# Fitting a nanobody to a Roadblock/LAMTOR2 domain protein

The site on this Roadblock/LAMTOR2 domain-containing protein from Nitrososphaerota posed a problem of mixed chemistry. Its strands and loops placed hydrophobic side chains beside carboxylates, amides and exposed backbone. A binder had to cover the nonpolar surface without stripping water from polar groups that it could not then satisfy.

The target sequence was: MSSQISLTSVSHACDTLLANQSIRSICIIDPLGNLIFEKNQKNKIFPLTDKNSQSLFIQSVLDVALKKDFDEQIGLLKYNVSYRDKMNFITIPIFGFVVLISVDPHENCELIANTAIKIYEIIFKNFSHSDS

The starting nanobody was: QVQLVESGGGVVQPGRSLRLSCAASGFPFSSHEMGWYRQAPGKQRELVASISSQDGSTNYADSVKGRFTISRDNSKNTMYLQMNSLKPEDTAVYYCAKNYISNGELRPRSWGQGTQVTVSS

Modelled complex:
Amino acid sequence: MSSQISLTSVSHACDTLLANQSIRSICIIDPLGNLIFEKNQKNKIFPLTDKNSQSLFIQSVLDVALKKDFDEQIGLLKYNVSYRDKMNFITIPIFGFVVLISVDPHENCELIANTAIKIYEIIFKNFSHSDS
Amino acid sequence: QVQLVESGGGVVQPGRSLRLSCAASGFPFSSHEMGWYRQAPGKQRELVASISSQDGSTNYADSVKGRFTISRDNSKNTMYLQMNSLKPEDTAVYYCAKNYISNGELRPRSWGQGTQVTVSS
């Protein structure tokens, strides 16, 4: 049975996370790297062109997919963080989808990632039910 | 690679019907917002109809409400636009689009090549 993400629930989670002014944007990306949903912090723009962001989305999905090869040996991937001079990215795999969060530099991305995971685990528990 | 291929356009008399089809590939069709857009010569491309990936709910431009019906068949990765009671002002190139939601608004991200619909006597 094919599962679908509740975009209403995702929108609420984005609003909760965006209360943190250090978060610039949140994107939901499908298993093939296509953007489904984004929400941006007020008065902030995503600094990449559509072409470059599409490449970033594909790379994020591929990176997660390749790392899942080790799940049996070392457990499930929780998240990745890319620390960069001008912007940080948090990549969170959820049932074949990717939540990509962009954050101002010099912020505690681990705290943001763990907060986002807690929120999204609640939203996606129906997907984990289908796995049991 | 996303591909959207429209078909079913043509030349018809006012009052007649056409059905457009959009064959989609390269993405999980059932997970994406889809829509039909049109562009008359010298005009901006405008949304005609959209259909939700969540519950199949639809939205229509005022100019086509009651005459056009959008639908999707997720098992065939195909979206349709049934166009009834066609008028000369419906003349345009019709485009299939894969949309996404940005800050609460639908925005197109990928387009088909378009199919011409001409309504004239």
């Amino acid at each position: 049975m094919s599962s679908q993400i509740s975009l209403t629930s995702v929108s609420h989670a984005c609003d909760t996370l965006l209360a943190n002014q250090s978060i610039r944007s949140i994107c939901i990306i499908d298993p093939l790297g296509n953007l489904i949903f984004e929400k941006n912090q007020k008065n902030k723009i995503f600094p990449l062109t559509d072409k470059n962001s599409q490449s970033l989305f594909i790379q994020s999905v591929l990176d997660v997919a390749l790392k899942k090869d080790f799940d049996e040996q070392i457990g499930l991937l929780k998240y990745n963080v890319s620390y960069r001079d001008k912007m940080n990215f948090i990549t969170i795999p959820i049932f074949g989808f990717v939540v990509l969060i962009s954050v101002d530099p010099h912020e505690n991305c681990e705290l943001i990632a763990n907060t986002a995971i807690k929120i999204y685990e609640i939203i996606f528990k129906n997907f984990s039910h289908s796995d049991s | 690679q996303v591909q959207l291929v429209e078909s079913g356009g043509g030349v018809v008399q006012p009052g007649r019907s056409l059905r457009l089809s959009c064959a989609a590939s390269g993405f999980p069709f059932s997970s994406h917002e889809m829509g039909w857009y049109r562009q008359a010569p010298g005009k901006q491309r405008e949304l005609v109809a959209s259909i939700s990936s969540q519950d199949g709910s639809t939205n229509y431009a005022d100019s086509v409400k009651g005459r056009f019906t959008i639908s999707r068949d997720n098992s065939k990765n195909t979206m349709y636009l049934q166009m009834n009671s066609l008028k000369p002002e419906d003349t345009a190139v019709y485009y299939c689009a894969k949309n996404y939601i940005s800050n609460g608004e639908l925005r197109p991200r990928s387009w088909g090549q378009g199919t011409q619909v001409t309504v004239s006597s």

All structures and binding effects here were computed rather than measured, and may be mistaken. Numbering ran sequentially along each chain and followed no antibody scheme. Each trial made substitutions in the incumbent, the best binder up to that point.

At the start, the binder's CDR1 loop lay against target Asp30, Asn34 and Ile36, its CDR2 met target Gln4 to Leu7, and its CDR3 ran along target Leu35 to Asn40.

## 1. Position 28

With proline 28 to glutamate, predicted binding improved greatly, and the variant became the incumbent. Proline had simply rested against target Asp30. Glutamate kept that contact, added a backbone hydrogen bond to it and reached target Pro31. Nearby, binder Gly26 and Phe27 engaged target Asn34 and binder Ser31 met target Phe97, although binder Arg109 lost its hydrogen bond to target Gln54. Proline lacks an amide hydrogen and restricts the chain, so the benefit plausibly came from the backbone more than from the new charge.

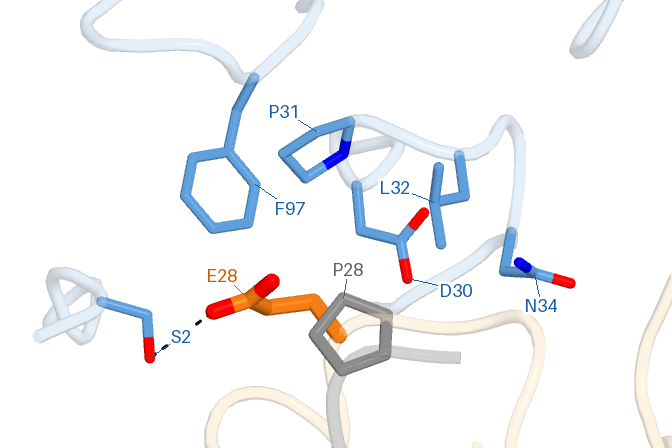
Proline 28 (gray) to glutamate (orange), with target residues including Asp30, Pro31 and Asn34 in blue. Here and below, any dashes link polar atoms that lie close in one sampled model; the discussion ignores those that don't recur across predictions.

## 2. Position 52

The serine 52 to phenylalanine variant was predicted to bind about equally, and the incumbent stayed. Serine had no stable partner, whereas phenylalanine lay against target Gln4, Ile5 and Leu7, with a backbone hydrogen bond to the first. However, binder Ser53 and Gln54 each lost a hydrogen bond, which may have cancelled the gain.

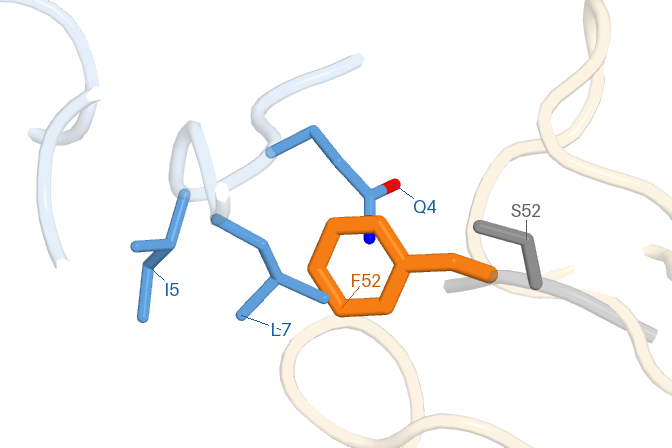
Serine 52 to phenylalanine, with target Gln4, Ile5 and Leu7.

## 3. Positions 31, 33 and 52

Together, serine 31 to leucine, glutamate 33 to valine and serine 52 to phenylalanine pushed predicted binding upward, and all three were carried forward. Leu31 kept serine's contact with target Phe97 and added target Ile36. Phe52 covered target Ile5 and Leu7, while Val33, like glutamate, only grazed the latter. Binder Ser30 and Ser53 lost backbone hydrogen bonds to target Gln4. Greater hydrophobic burial probably outweighed that cost, but no single substitution could be credited.

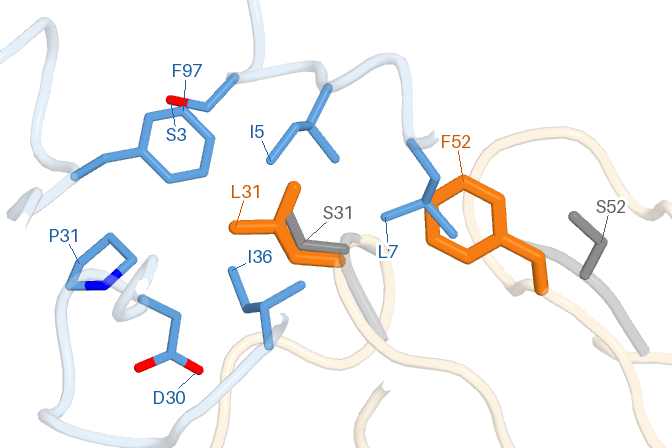
Serine 31 to leucine and serine 52 to phenylalanine, with target Ile5, Leu7, Ile36 and Phe97.

## 4. Positions 28, 32 and 54

With glutamate 28 to threonine, histidine 32 to asparagine and glutamine 54 to glycine, modelled binding weakened sharply. Thr28 held target Asp30 but lost Pro31. Asn32 gave up histidine's hydrogen bond to target Asp30 and its snug fit against Asn34 and Ile36, and Gly54 hardly reached target Gln4 or Ile5. The three losses could not be weighed separately.

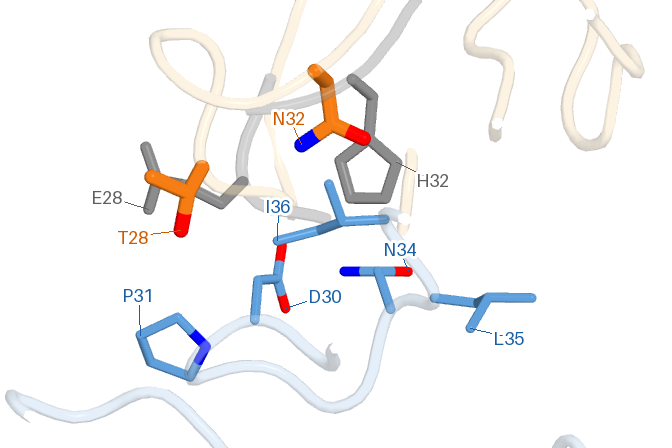
Glutamate 28 to threonine and histidine 32 to asparagine, with target Asp30, Pro31, Asn34 and Ile36.

## 5. Position 27

The phenylalanine 27 to leucine variant was expected to bind about as well as the incumbent and was not kept. The ring had leaned on target Asn34, which leucine merely brushed. New contacts elsewhere, including a hydrogen bond from binder Lys98 to the backbone of target Leu35, may have compensated.

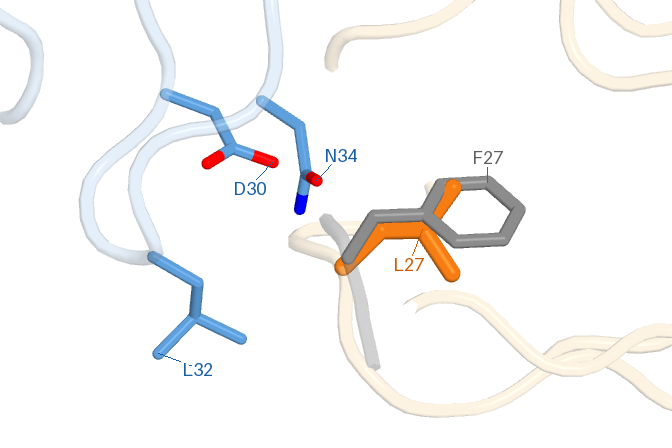
Phenylalanine 27 to leucine, with target Asp30, Leu32 and Asn34.

## 6. Positions 28, 33 and 54

Combining glutamate 28 to threonine, valine 33 to asparagine and glutamine 54 to glycine drove predicted binding far downward. Thr28 again lost target Pro31, and Gly54 traded glutamine's contacts for a backbone hydrogen bond to target Gln4. Asn33 put a polar amide near target Leu7, from which binder Phe52 withdrew. Poorer nonpolar coverage was a possible cause, though no substitution was isolated.

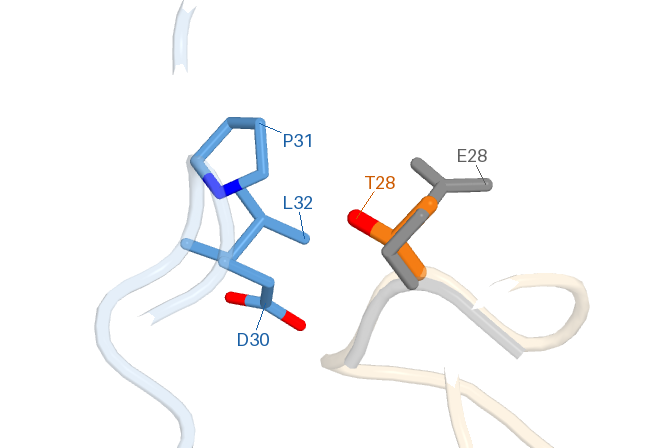
Glutamate 28 to threonine, with target Asp30, Pro31 and Leu32.

## 7. Position 100

With tyrosine 100 to arginine, computed binding weakened greatly. This CDR3 tyrosine had spanned target Leu35, Ile36 and Glu38. Arginine kept the first and formed a salt bridge with the last, but lost target Ile36. An ion pair pays a desolvation cost, and this one apparently could not replace the ring's broad contact.

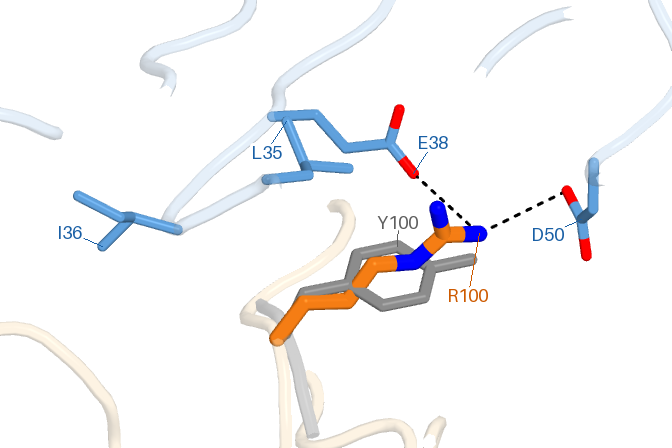
Tyrosine 100 to arginine, with target Leu35, Ile36, Glu38 and Asp50.

## 8. Position 98

The lysine 98 to asparagine variant was predicted to bind worse. Lysine had reached from CDR3 to target Asn34, whereas asparagine, probably too short, found no lasting partner. Binder Gln54 also lost its hydrogen bond to the backbone of target Ile5.

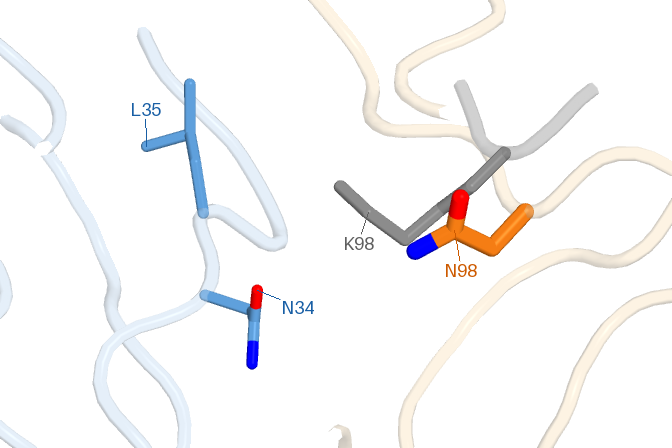
Lysine 98 to asparagine, with target Asn34 and Leu35.

## 9. Position 26

Glycine 26 to serine pushed modelled binding steeply downward. The backbone hydrogen bond to target Asn34 disappeared, and binder Phe27 and Glu28 let go of target Asn34 and Asp30, respectively. Glycine permits backbone angles that other residues resist, so serine may have reshaped this stretch of CDR1.

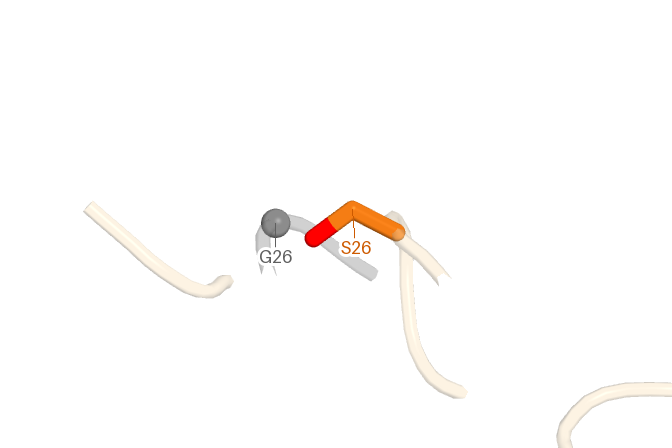
Glycine 26 to serine, with the old binder overlaid on the new pose.

## 10. Position 102

With serine 102 to leucine, predicted binding held steady, and the incumbent remained. Leucine stayed against target Glu38 without serine's hydrogen bond, while binder Arg109 gained contact with target Leu35. The hydroxyl therefore seemed replaceable.

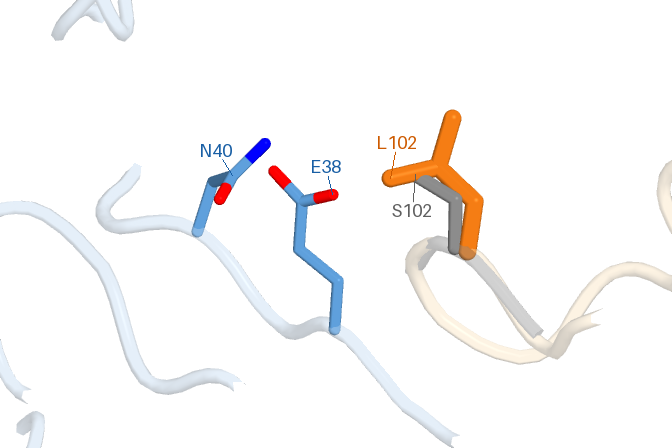
Serine 102 to leucine, with target Glu38 and Asn40.

## 11. Positions 54, 99 and 110

The variant combining glutamine 54 to glycine, asparagine 99 to glycine and serine 110 to tyrosine was predicted to bind far worse. Gly54 surrendered glutamine's hold on target Gln4 and Ile5, while the other two positions had little or no target contact before or after. Suspicion fell on position 54, but a glycine at 99 could also have loosened CDR3.

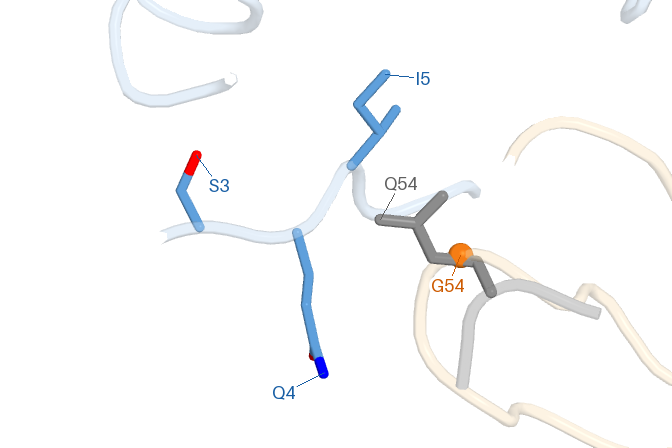
Glutamine 54 to glycine, with target Ser3, Gln4 and Ile5.

## 12. Position 31

Leucine 31 to methionine left computed binding basically unmoved, so leucine stayed. Methionine retained target Ile36 and Phe97 and extended to target Asp30, Pro31 and Gly96, while binder Gln54 lost its hydrogen bond to target Ile5. That loss, or the cost of ordering a flexible side chain, may have offset the wider reach.

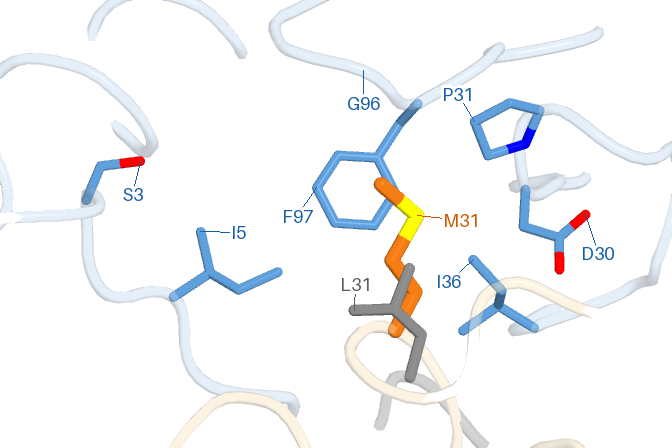
Leucine 31 to methionine, with target Asp30, Pro31, Ile36, Gly96 and Phe97.

## 13. Position 54

With glutamine 54 to tyrosine, predicted binding weakened severely. Glutamine had lain along target Gln4 and hydrogen-bonded to the backbone of target Ile5. Tyrosine instead touched target Leu7 and made a backbone hydrogen bond to target Gln4. Since trial 12 had shed glutamine's hydrogen bond without a net penalty, the ring's bulk probably mattered too.

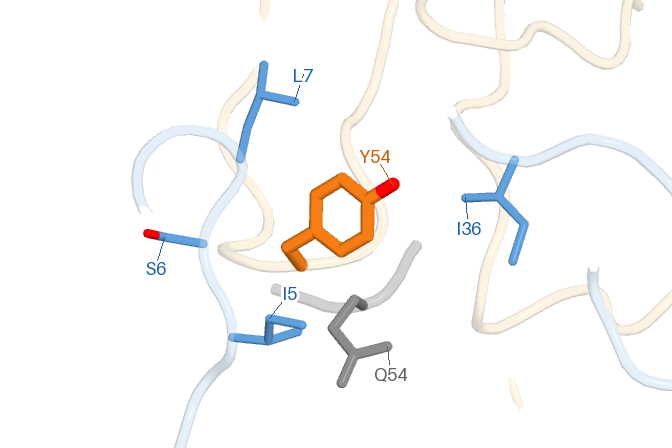
Glutamine 54 to tyrosine, with the old binder overlaid on the new pose beside target Ile5, Ser6 and Leu7.

## 14. Position 32

The histidine 32 to tryptophan variant was expected to bind much worse. Histidine had hydrogen-bonded to target Asp30 while nestling against target Asn34 and Ile36. The larger indole may not have fitted, but the variant could not be placed reliably, so no contacts could support that explanation.

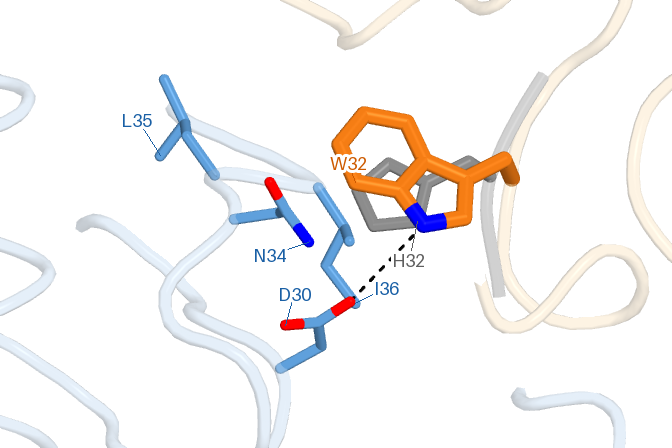
Histidine 32 to tryptophan, with target Asp30, Asn34, Leu35 and Ile36.

## 15. Position 33

Valine 33 to phenylalanine moved predicted binding downward. The ring made firm contact with target Leu7, which valine had only skimmed, so the contacts did not explain the decline. Crowding was one possibility.

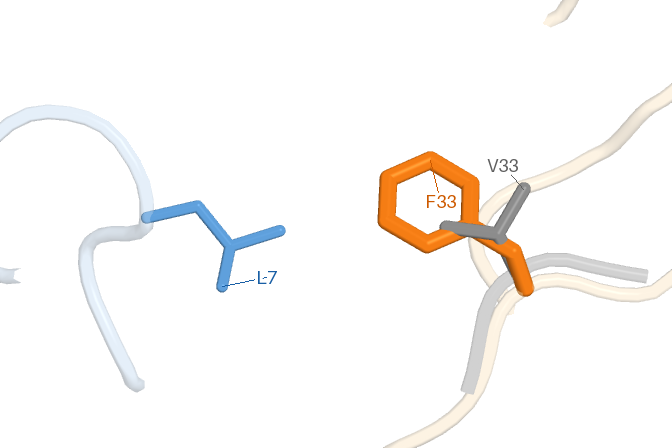
Valine 33 to phenylalanine, with target Leu7.

## 16. Position 52

With phenylalanine 52 to leucine, modelled binding fell sharply. The ring had covered target Ile5 and Leu7, but leucine held neither, and binder Gln54 detached from target Gln4 and Ile5. Although neutral when introduced alone in trial 2, phenylalanine appeared to brace CDR2 in this background.

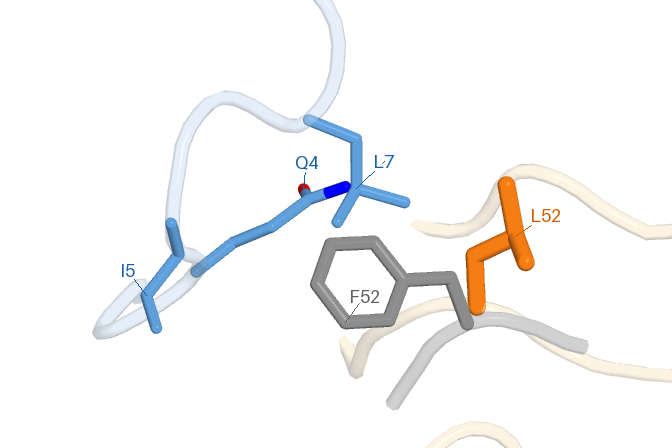
Phenylalanine 52 to leucine, with target Gln4, Ile5 and Leu7.

## 17. Position 33

The valine 33 to isoleucine variant was predicted to bind better and became the incumbent. One extra carbon turned a glancing approach to target Leu7 into close packing, and binder Arg109 gained contact with target Leu35. Phenylalanine had also reached target Leu7, which suggested that isoleucine's smaller, branched shape made the difference.

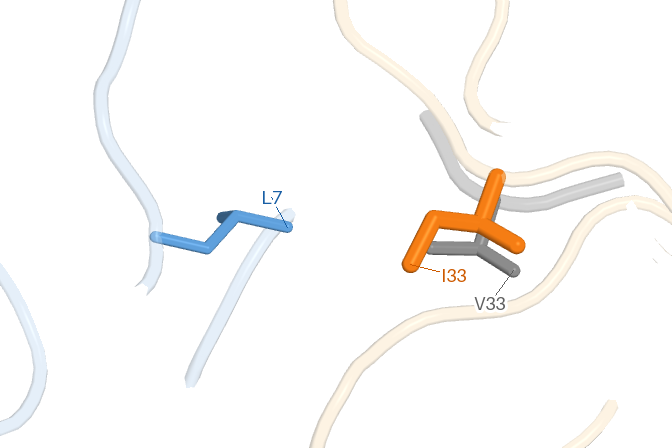
Valine 33 to isoleucine, with target Leu7.

## 18. Position 102

Serine 102 to aspartate sent predicted binding far downward. A hydroxyl that had hydrogen-bonded to target Glu38 gave way to a carboxylate close to that same acid. Because uncharged leucine had been tolerated, repulsion was a likelier cause than the missing bond.

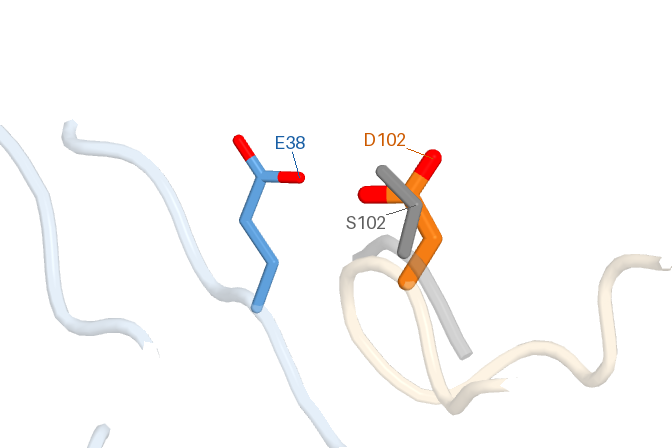
Serine 102 to aspartate, with target Glu38.

## The resulting design and the target's preferences

The best design came from trial 17 and was predicted to bind far better than the start, with a confidently modelled interface. Relative to the start, it carried proline 28 to glutamate, serine 31 to leucine, glutamate 33 to isoleucine and serine 52 to phenylalanine.

Its sequence was: QVQLVESGGGVVQPGRSLRLSCAASGFEFSLHIMGWYRQAPGKQRELVASIFSQDGSTNYADSVKGRFTISRDNSKNTMYLQMNSLKPEDTAVYYCAKNYISNGELRPRSWGQGTQVTVSS

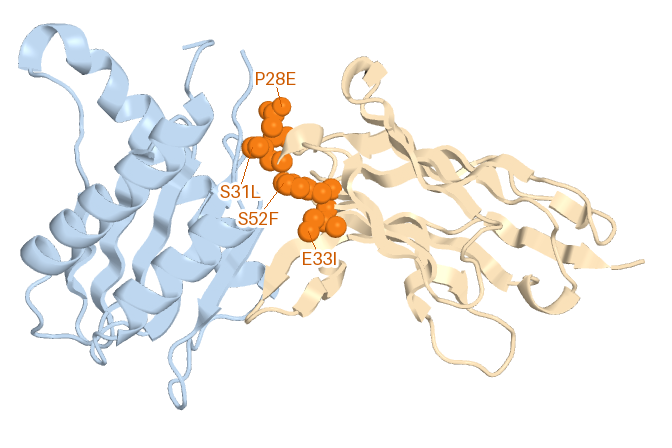
The whole final complex, with the target pale blue, the binder pale orange and side chains that differ from the start as orange spheres.

In the binder's CDR1, the predictions favored glycine at 26 and glutamate over proline at 28, both making backbone hydrogen bonds, along with histidine at 32 to pair with target Asp30. Leucine and methionine served about equally at 31, against target Ile36 and Phe97. Around target Leu7, they favored a medium aliphatic side chain at binder position 33 and an aromatic ring at 52, with glutamine at 54 following the adjacent target loop.

In CDR3, they favored the reach of lysine at 98, the ring of tyrosine at 100 and an uncharged residue at 102. Binder Ile101 and Asn103 paired their backbones with the target strand bearing Ile36 and Glu38, though neither was varied.

The predictions argued against an acid beside target Glu38, against trading the binder's Tyr100 for a salt bridge, and against large rings at binder positions 32, 33 and 54. Overall, they favored well-sized hydrophobic side chains around an intact set of backbone hydrogen bonds.